Target, a lipocalin-like domain-containing protein: MSKVVGRWRIKWMETWDQDVVDLVEPGYFQFDEDGLGFFVFGAVEGQIDYRIPEDGGRVEFSWSGNDDGREKSGRGWFQLLSSRSAKGEFFIHCGDESAVEIEHQT

Starting minibinder: QLLERLDPASLSGVLEVNGYRFEFEPSEKKAGRRKGRDRPAVDVRLYLRGEYIATIPSLEADPFELLVKDPDAIESVFSPLLLERLVAKKAAER

Predicted starting complex, target first:
């Protein structure tokens, strides 16, 4: 299965300090085997729909969820740097964006 | 008690309710990151009975404007569940 599958701890986001990212719980991205996933950071959470080219390490996704109950959606991508680390960008539709660095937990 | 009024021009102010204090300030870090779109945002410092609890980032202008018009709408801007979780998290850190 893909090297991206699993839970990835958010180590850094450009736009928000780490204590903000971990506002409610330690921030993370989760990619499941079925092309779905989930993420949490701050008061933002969402369901992920992702795709990976067969020959690439880059994850591209859209998401739908909320910011403290307010409906939000967006997109993003991650480039694998190794089996345990990745970097990418996270976008809120008509909202903020941030570079993100994540580290594989499981 | 006298509260510093919420000011939509400066995106700032203070609101106190049920022992909570919400201090609003324009979001510095996020303003320069929005591609081709100037979307004002507000950071909110949360205190409970004088103790700093958390900073809630990047409140959008629409919810802030709602509070300017009606400060009693605070529970529709920040859910009571979110506030309770933030307080519980702070207490666990002692």
């Amino acid at each position: 299965m893909s090297k991206v599958v699993g839970r990835w701890r958010i180590k850094w986001m450009e736009t928000w300090d780490q204590d903000v990212v971990d506002l409610v719980e330690p921030g993370y991205f989760q990619f499941d085997e079925d092309g779905l996933g989930f993420f949490v950071f701050g008061a933002v959470e969402g369901q992920i729909d992702y795709r990976i080219p067969e020959d690439g390490g880059r994850v591209e996704f859209s998401w739908s969820g909320n910011d403290d109950g307010r409906e939000k959606s967006g997109r993003g991508w991650f480039q694998l740097l190794s089996s345990r680390s990745a970097k990418g960008e996270f976008f809120i539709h008509c909202g903020d964006e941030s570079a993100v660095e994540i580290e594989h937990q499981t | 008690q006298l509260l510093e009024r919420l000011d939509p021009a400066s995106l700032s102010g203070v609101l106190e309710v049920n022992g909570y204090r919400f201090e609003f300030e324009p979001s510095e870090k996020k303003a320069g990151r929005r591609k081709g779109r100037d979307r004002p945002a507000v950071d909110v410092r949360l205190y409970l009975r004088g103790e700093y609890i958390a900073t809630i980032p990047s409140l959008e202008a629409d919810p802030f404007e709602l509070l300017v018009k009606d400060p009693d709408a605070i529970e529709s801007v920040f859910s009571p569940l979110l506030l309770e979780r933030l307080v519980a998290k702070k207490a666990a850190e002692r």

All structures and binding outcomes here were predicted by computation, not measured.

## Step 1: E60 and R85

The binder carrying E60D and R85E was predicted to bind about as well as the starting design, which remained the reference, the best design so far. Shortening loop residue 60 removed its salt bridge to target K72, while position 85 in helix 3 still rested against target V24 despite its reversed charge. Neither the bridge nor that positive charge seemed essential.

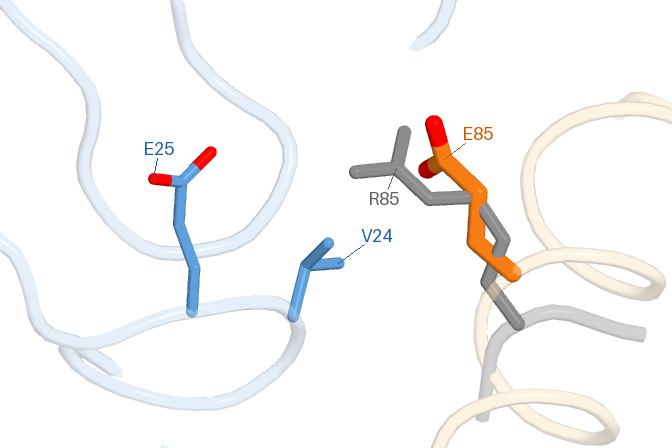
R85E beside target V24 and E25, with the old side chain gray, the new one orange and target residues blue. Only one of the repeated predictions is pictured each time, with dashes for its possible hydrogen bonds; some don't hold up in repeat predictions, and the text doesn't count them.

## Step 2: P63 and D72

Judged against the reference, P63L with D72N improved predicted binding, and both were kept. In helix 1, leucine reached target R70, where proline had made no lasting contact. Binder position 72 in helix 2 stayed off the interface. The added packing may explain the gain, though neither mutation was tried alone.

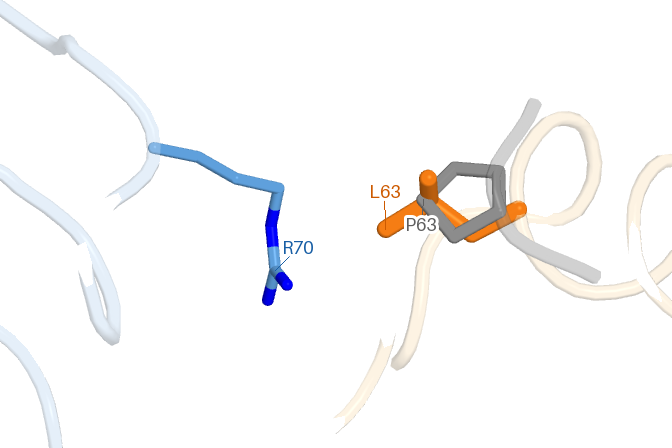
P63L beside target R70.

## Step 3: Strand 4 and around helix 3

The modeled complex suggested that R33G, F78I, P80L and E84R greatly loosened binding, and they were dropped. The variant could not be placed reliably. Binder R33 had lain against target E97 and binder F78 had grazed target D68, while the other two lacked stable contacts. Glycine may have removed packing and made strand 4 too flexible.

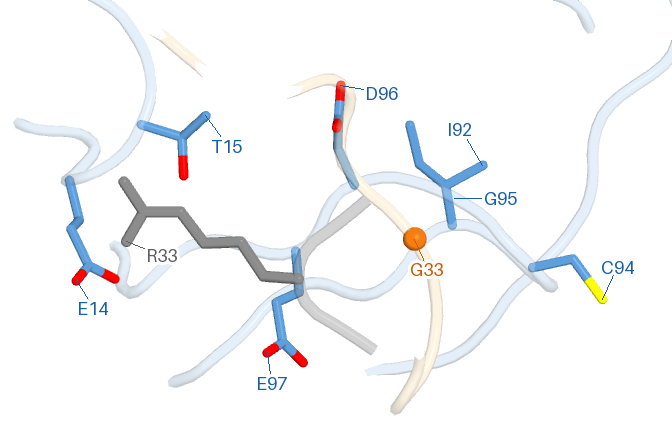
R33G overlaid on the earlier pose, near target E14, T15, D96 and E97.

## Step 4: S58, F64 and V77

The S58K, F64R and V77I variant was predicted to bind worse, with no dependable placement, and was set aside. Binder S58 had brushed target W16 and D96, so lysine may have crowded that loop. Binder F64 had no lasting contact, and V77 had hydrogen-bonded to target R70 through its backbone, which a larger side chain would not directly help.

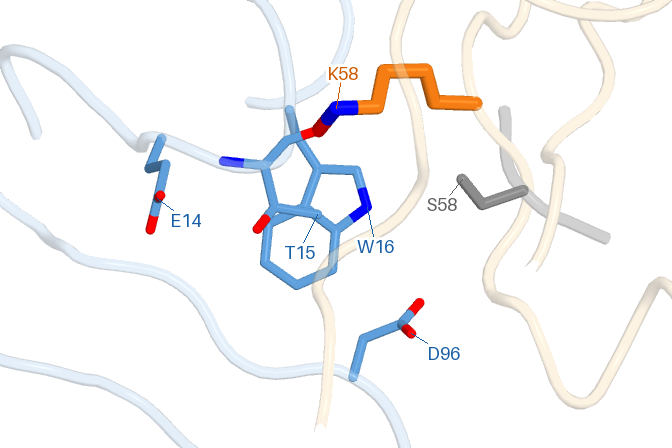
S58K near target E14, T15, W16 and D96.

## Step 5: Four contact positions

Against the reference, R34Q, S58N, V77M and L82Y sharply diminished predicted binding and were discarded. All four sites had touched the target, including binder R34 at target C94 and binder L82 at target A43 and D68. Tyrosine might have been too bulky there, but the pose was too uncertain to tell.

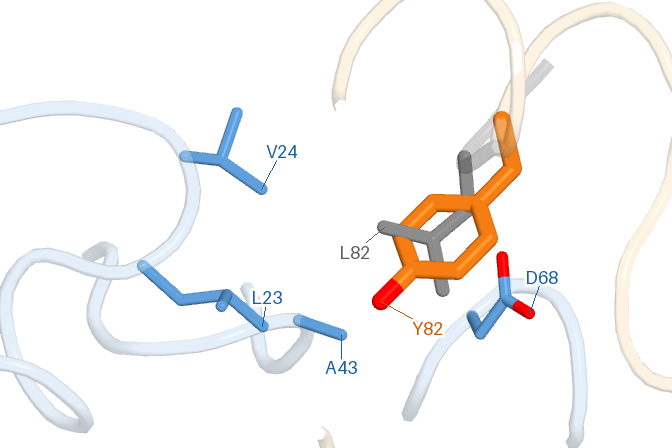
L82Y overlaid on the earlier pose, near target L23, V24, A43 and D68.

## Step 6: V77 and K89

Modeling suggested that V77G with K89M greatly weakened binding, leaving no credible pose, so the reference stood. In helix 3, K89 had hydrogen-bonded to the backbone of target D22 and L23, which methionine's side chain cannot do. Glycine may also have destabilized helix 2 where it met target R70.

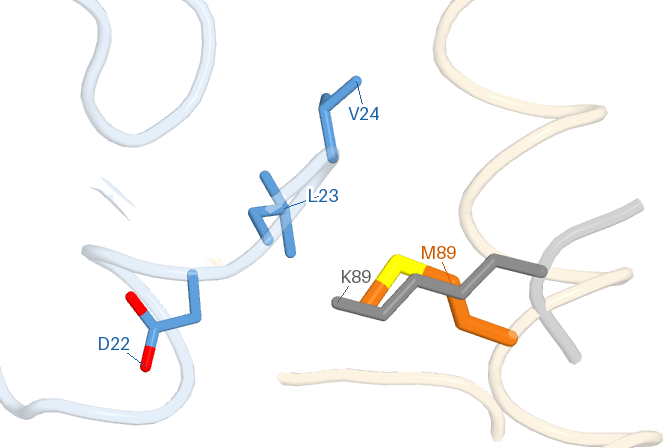
K89M beside target D22, L23 and V24.

## Step 7: R33, R39 and L82

With R33V, R39D and L82M, the binder was expected to bind worse, and none was kept. Position 33 traded packing against target E97 for a glancing touch of D96, and position 39 lost its faint contact with target C94. Methionine held on to target D68 but not A43. Removing arginines and adding aspartate probably suited this acidic surface poorly.

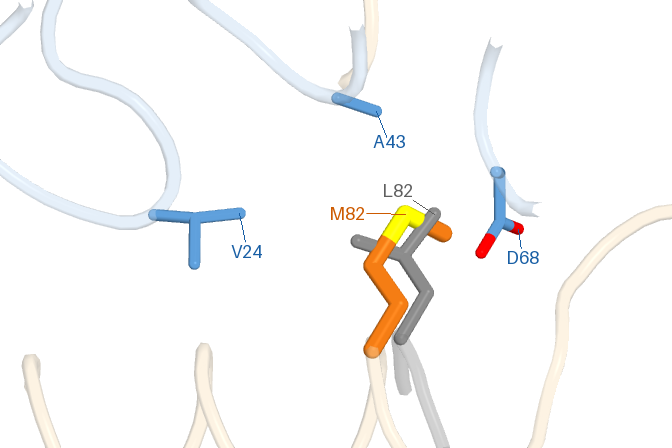
L82M near target V24, A43 and D68.

## Step 8: Loops and helix 1

Compared with the reference, K30P, E60P, V68A and F78L greatly improved predicted binding, and all were carried forward. Their own contacts explained little. Position 30 moved its light touch from target D96 to T15, position 60 lost its bridge to target K72, position 68 stayed uninvolved, and position 78 still grazed target D68.

The pose shifted, however. Binder K29 now lay against target D17, and binder A31 and R33 gained backbone hydrogen bonds to target W16 and D96, respectively. Packing was lost between binder L63 and target R70, and between binder K89 and target L23. Proline restricts the backbone, so stiffer loops may have favored this arrangement.

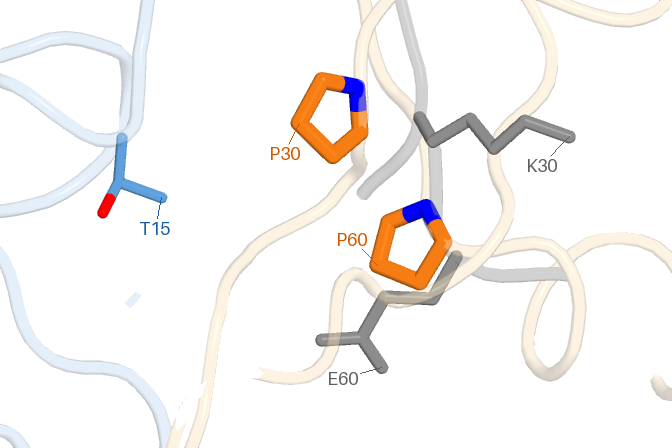
K30P and E60P with target T15, the old binder overlaid on the new pose.

## Step 9: K69 and P80

The model indicated that K69R with P80E loosened binding severely, without a trustworthy pose, and both were rejected. Neither original residue had a stable target contact, so contacts did not explain the loss. P80 may have helped shape the start of helix 3.

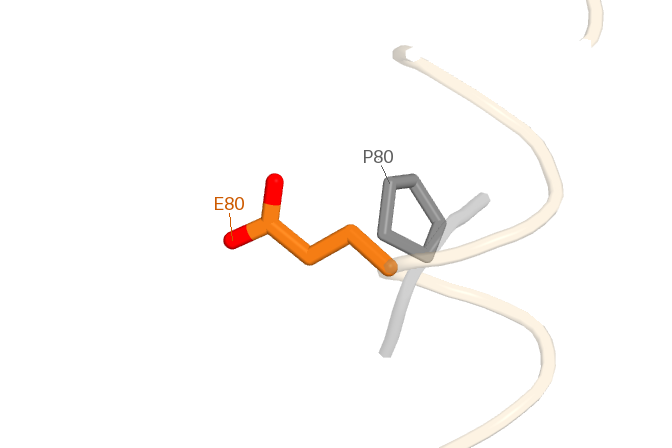
P80E overlaid on the earlier pose, with no target residue close enough to draw.

## Step 10: K29, P30 and L78

The K29H, P30K and L78F variant was predicted to bind far worse and was dropped. Binder K29 had formed salt bridges with target D17 and D19, whereas the shorter, mostly neutral histidine only skimmed D17. Position 30 left target T15, and binder R34 lost its packing against target G95. The missing bridges were a plausible cause, but this step also undid half of step 8.

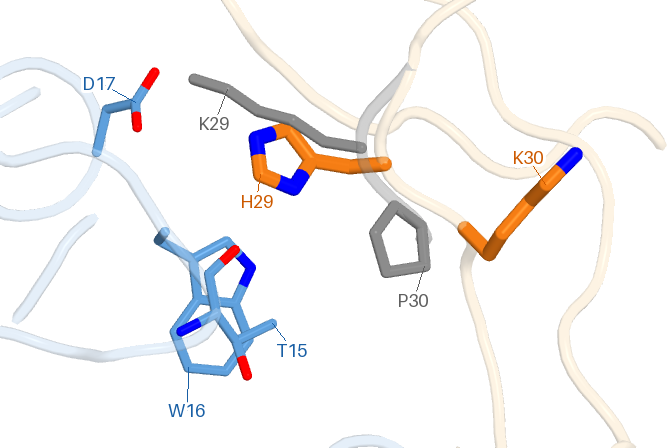
K29H and P30K near target T15, W16 and D17, the old binder overlaid on the new pose.

## Step 11: Strand 4, S58 and L82

Relative to the reference, A31Y, G32H, S58V and L82N greatly reduced computed binding, left the placement unresolved and were not kept. Binder A31 and G32 had sat by target W16, where large rings could obstruct the backbone's approach. Binder S58 had only brushed target V20, while polar asparagine replaced the leucine lying against target D68.

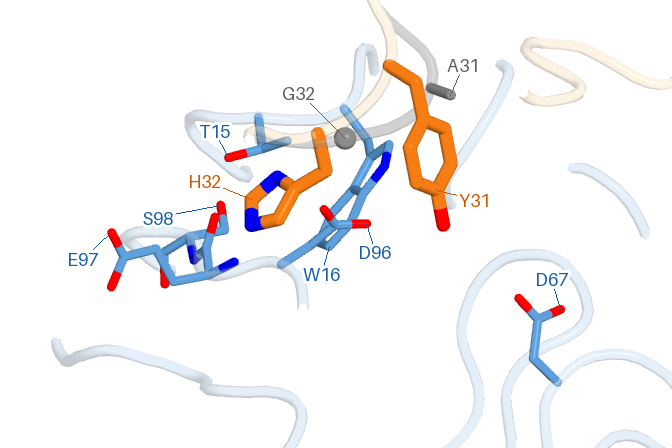
G32H and A31Y overlaid on the earlier pose, near target T15, W16 and D96.

## Step 12: P57 and L78

Modeling suggested that P57Y with L78R made binding much weaker, with no reliable pose, and the reference was retained. These loop residues had rested on target V20 and grazed target D68, respectively. Arginine might seem a natural partner for aspartate, but either larger side chain may have lacked room.

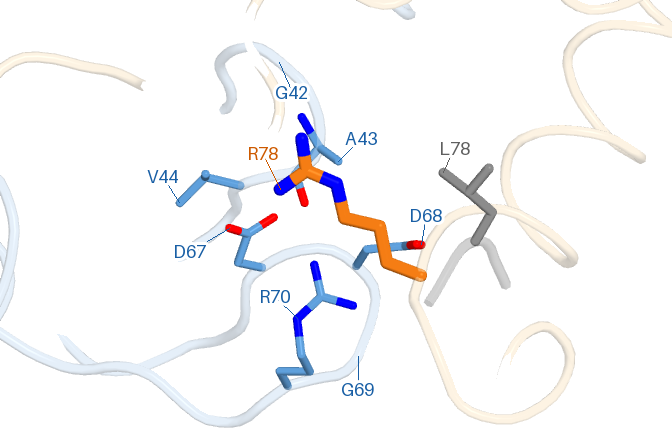
L78R overlaid on the earlier pose, near target A43, D67, D68 and R70.

## Step 13: Strand 7 to helix 3

The binder with I56S, V77G, L78M and L86F was expected to bind far worse, could not be positioned with confidence and was discarded. Binder L86 and, more lightly, I56 had touched target L23, a hydrophobic fit that a bulky ring and a small polar group could spoil. Positions 77 and 78 had met target R70 and D68. As in step 6, glycine may have unsettled helix 2.

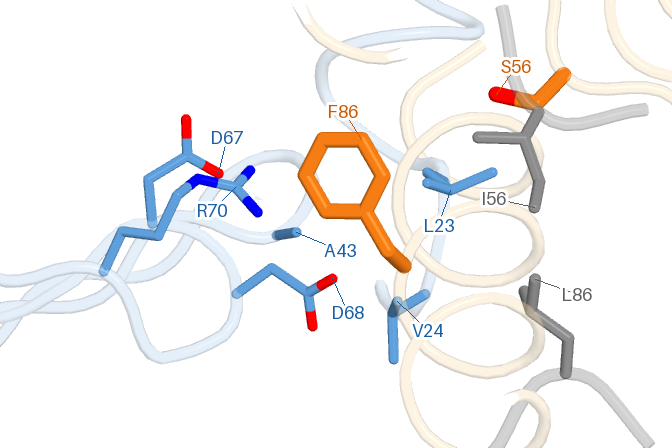
L86F and I56S overlaid on the earlier pose, near target L23, V24 and D68.

## Step 14: L2, V17 and D62

Judged against the reference, L2I, V17H and D62E improved predicted binding, giving a new reference. None of these positions contacted the target steadily, before or after. Elsewhere, binder R85 gained a salt bridge to target E25, suggesting an indirect effect whose origin the contacts did not reveal.

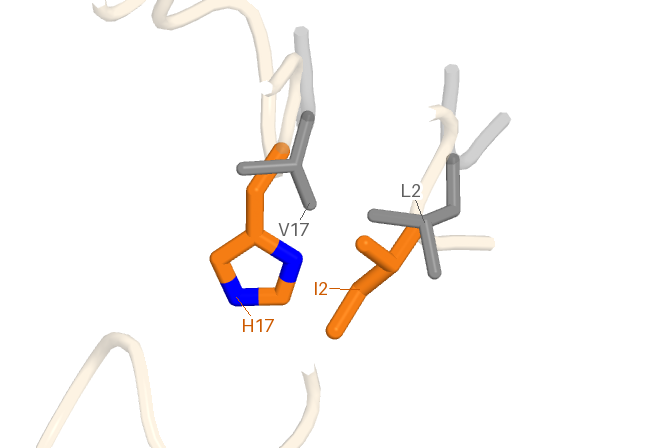
L2I and V17H, with no target residue close enough to draw.

## Step 15: R33, R34 and S58

The modeled complex suggested that R33S, R34Y and S58F greatly loosened binding, so they were dropped. Binder R33 had formed a salt bridge to target E14, packing against T15 and backbone hydrogen bonds to D96 and E97. Serine merely grazed target D96. Tyrosine still lay against target C94 and G95 but lost the hydrogen bond to G95.

Binder K29 also lost its packing against target D17, and binder K35 its backbone bond to target E97. New packing by binder F58, P57 and L63, against target V20, L23 and R70 respectively, apparently could not compensate.

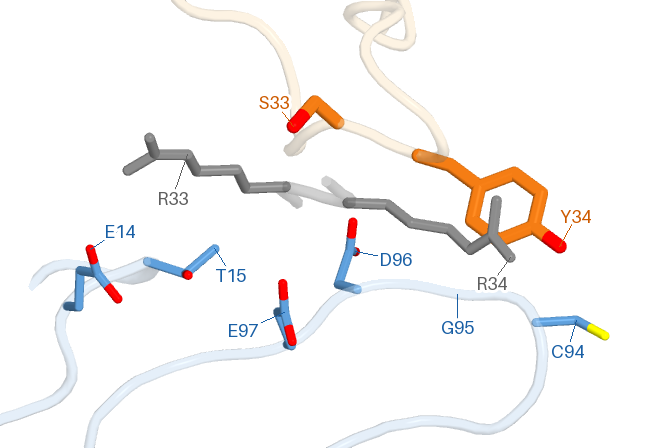
R34Y and R33S near target E14, T15 and C94 through E97.

## Step 16: R34 and I56

The R34M and I56V variant was predicted to bind about the same, leaving the reference unchanged. Methionine stayed against target G95 but gave up the hydrogen bond and the C94 contact, while valine brushed target L23 as isoleucine had. That hydrogen bond thus seemed dispensable, hinting that its loss alone did not explain step 15.

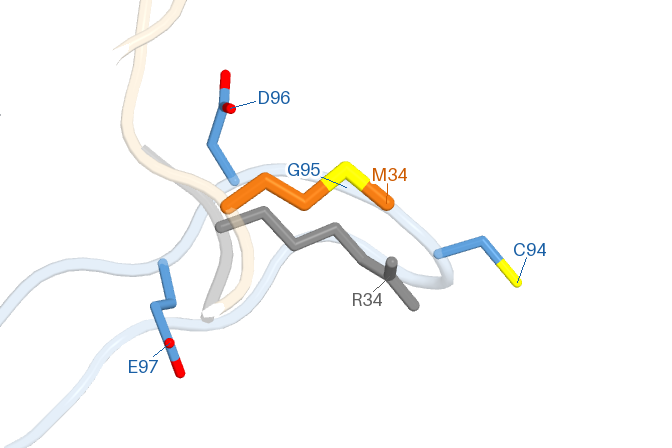
R34M near target C94, G95, D96 and E97.

## What the predictions favor

The best design came from step 14. It combined the mutations of steps 2, 8 and 14 and was predicted to bind far better than the start, with a confidently modeled interface.

Final sequence: QILERLDPASLSGVLEHNGYRFEFEPSEKPAGRRKGRDRPAVDVRLYLRGEYIATIPSLPAELFELLAKDPNAIESVLSPLLLERLVAKKAAER

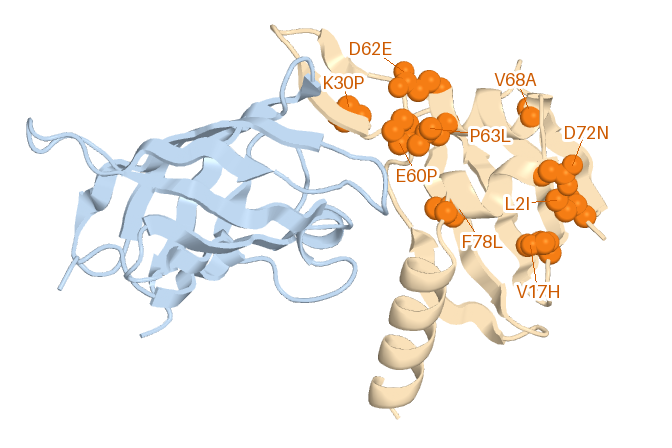
The final complex, with the target pale blue, the binder pale orange and side chains that differ from the start as orange spheres.

Against this acidic surface, the predictions favor long, positive side chains: binder K29 for target D17 and D19, R33 for target E14, and R39 for target D96. Backbone hydrogen bonds from binder A31, R33 and K35 hold target W16, D96 and E97, probably helped by small residues at 31 and 32.

Moderately sized nonpolar side chains supply the packing, with binder P57 against target V20, L82 against target D68 and L86 against target L23. Binder S76 and V77 hydrogen-bond through the backbone to target R70, S79 bonds to target D68, and K89 donates to the backbone of target D22 and L23. Binder R85 reaches target V24 and E25, although its charge seemed optional early on.

Positions 34 and 60 appear more forgiving. The predictions disfavor stripping positive charge from 29, 33, 39 or 89, adding rings at 31, 32, 57, 82 or 86, putting glycine at 77, and replacing P80. Each of these cautions is an inference, because the mutations always came in groups.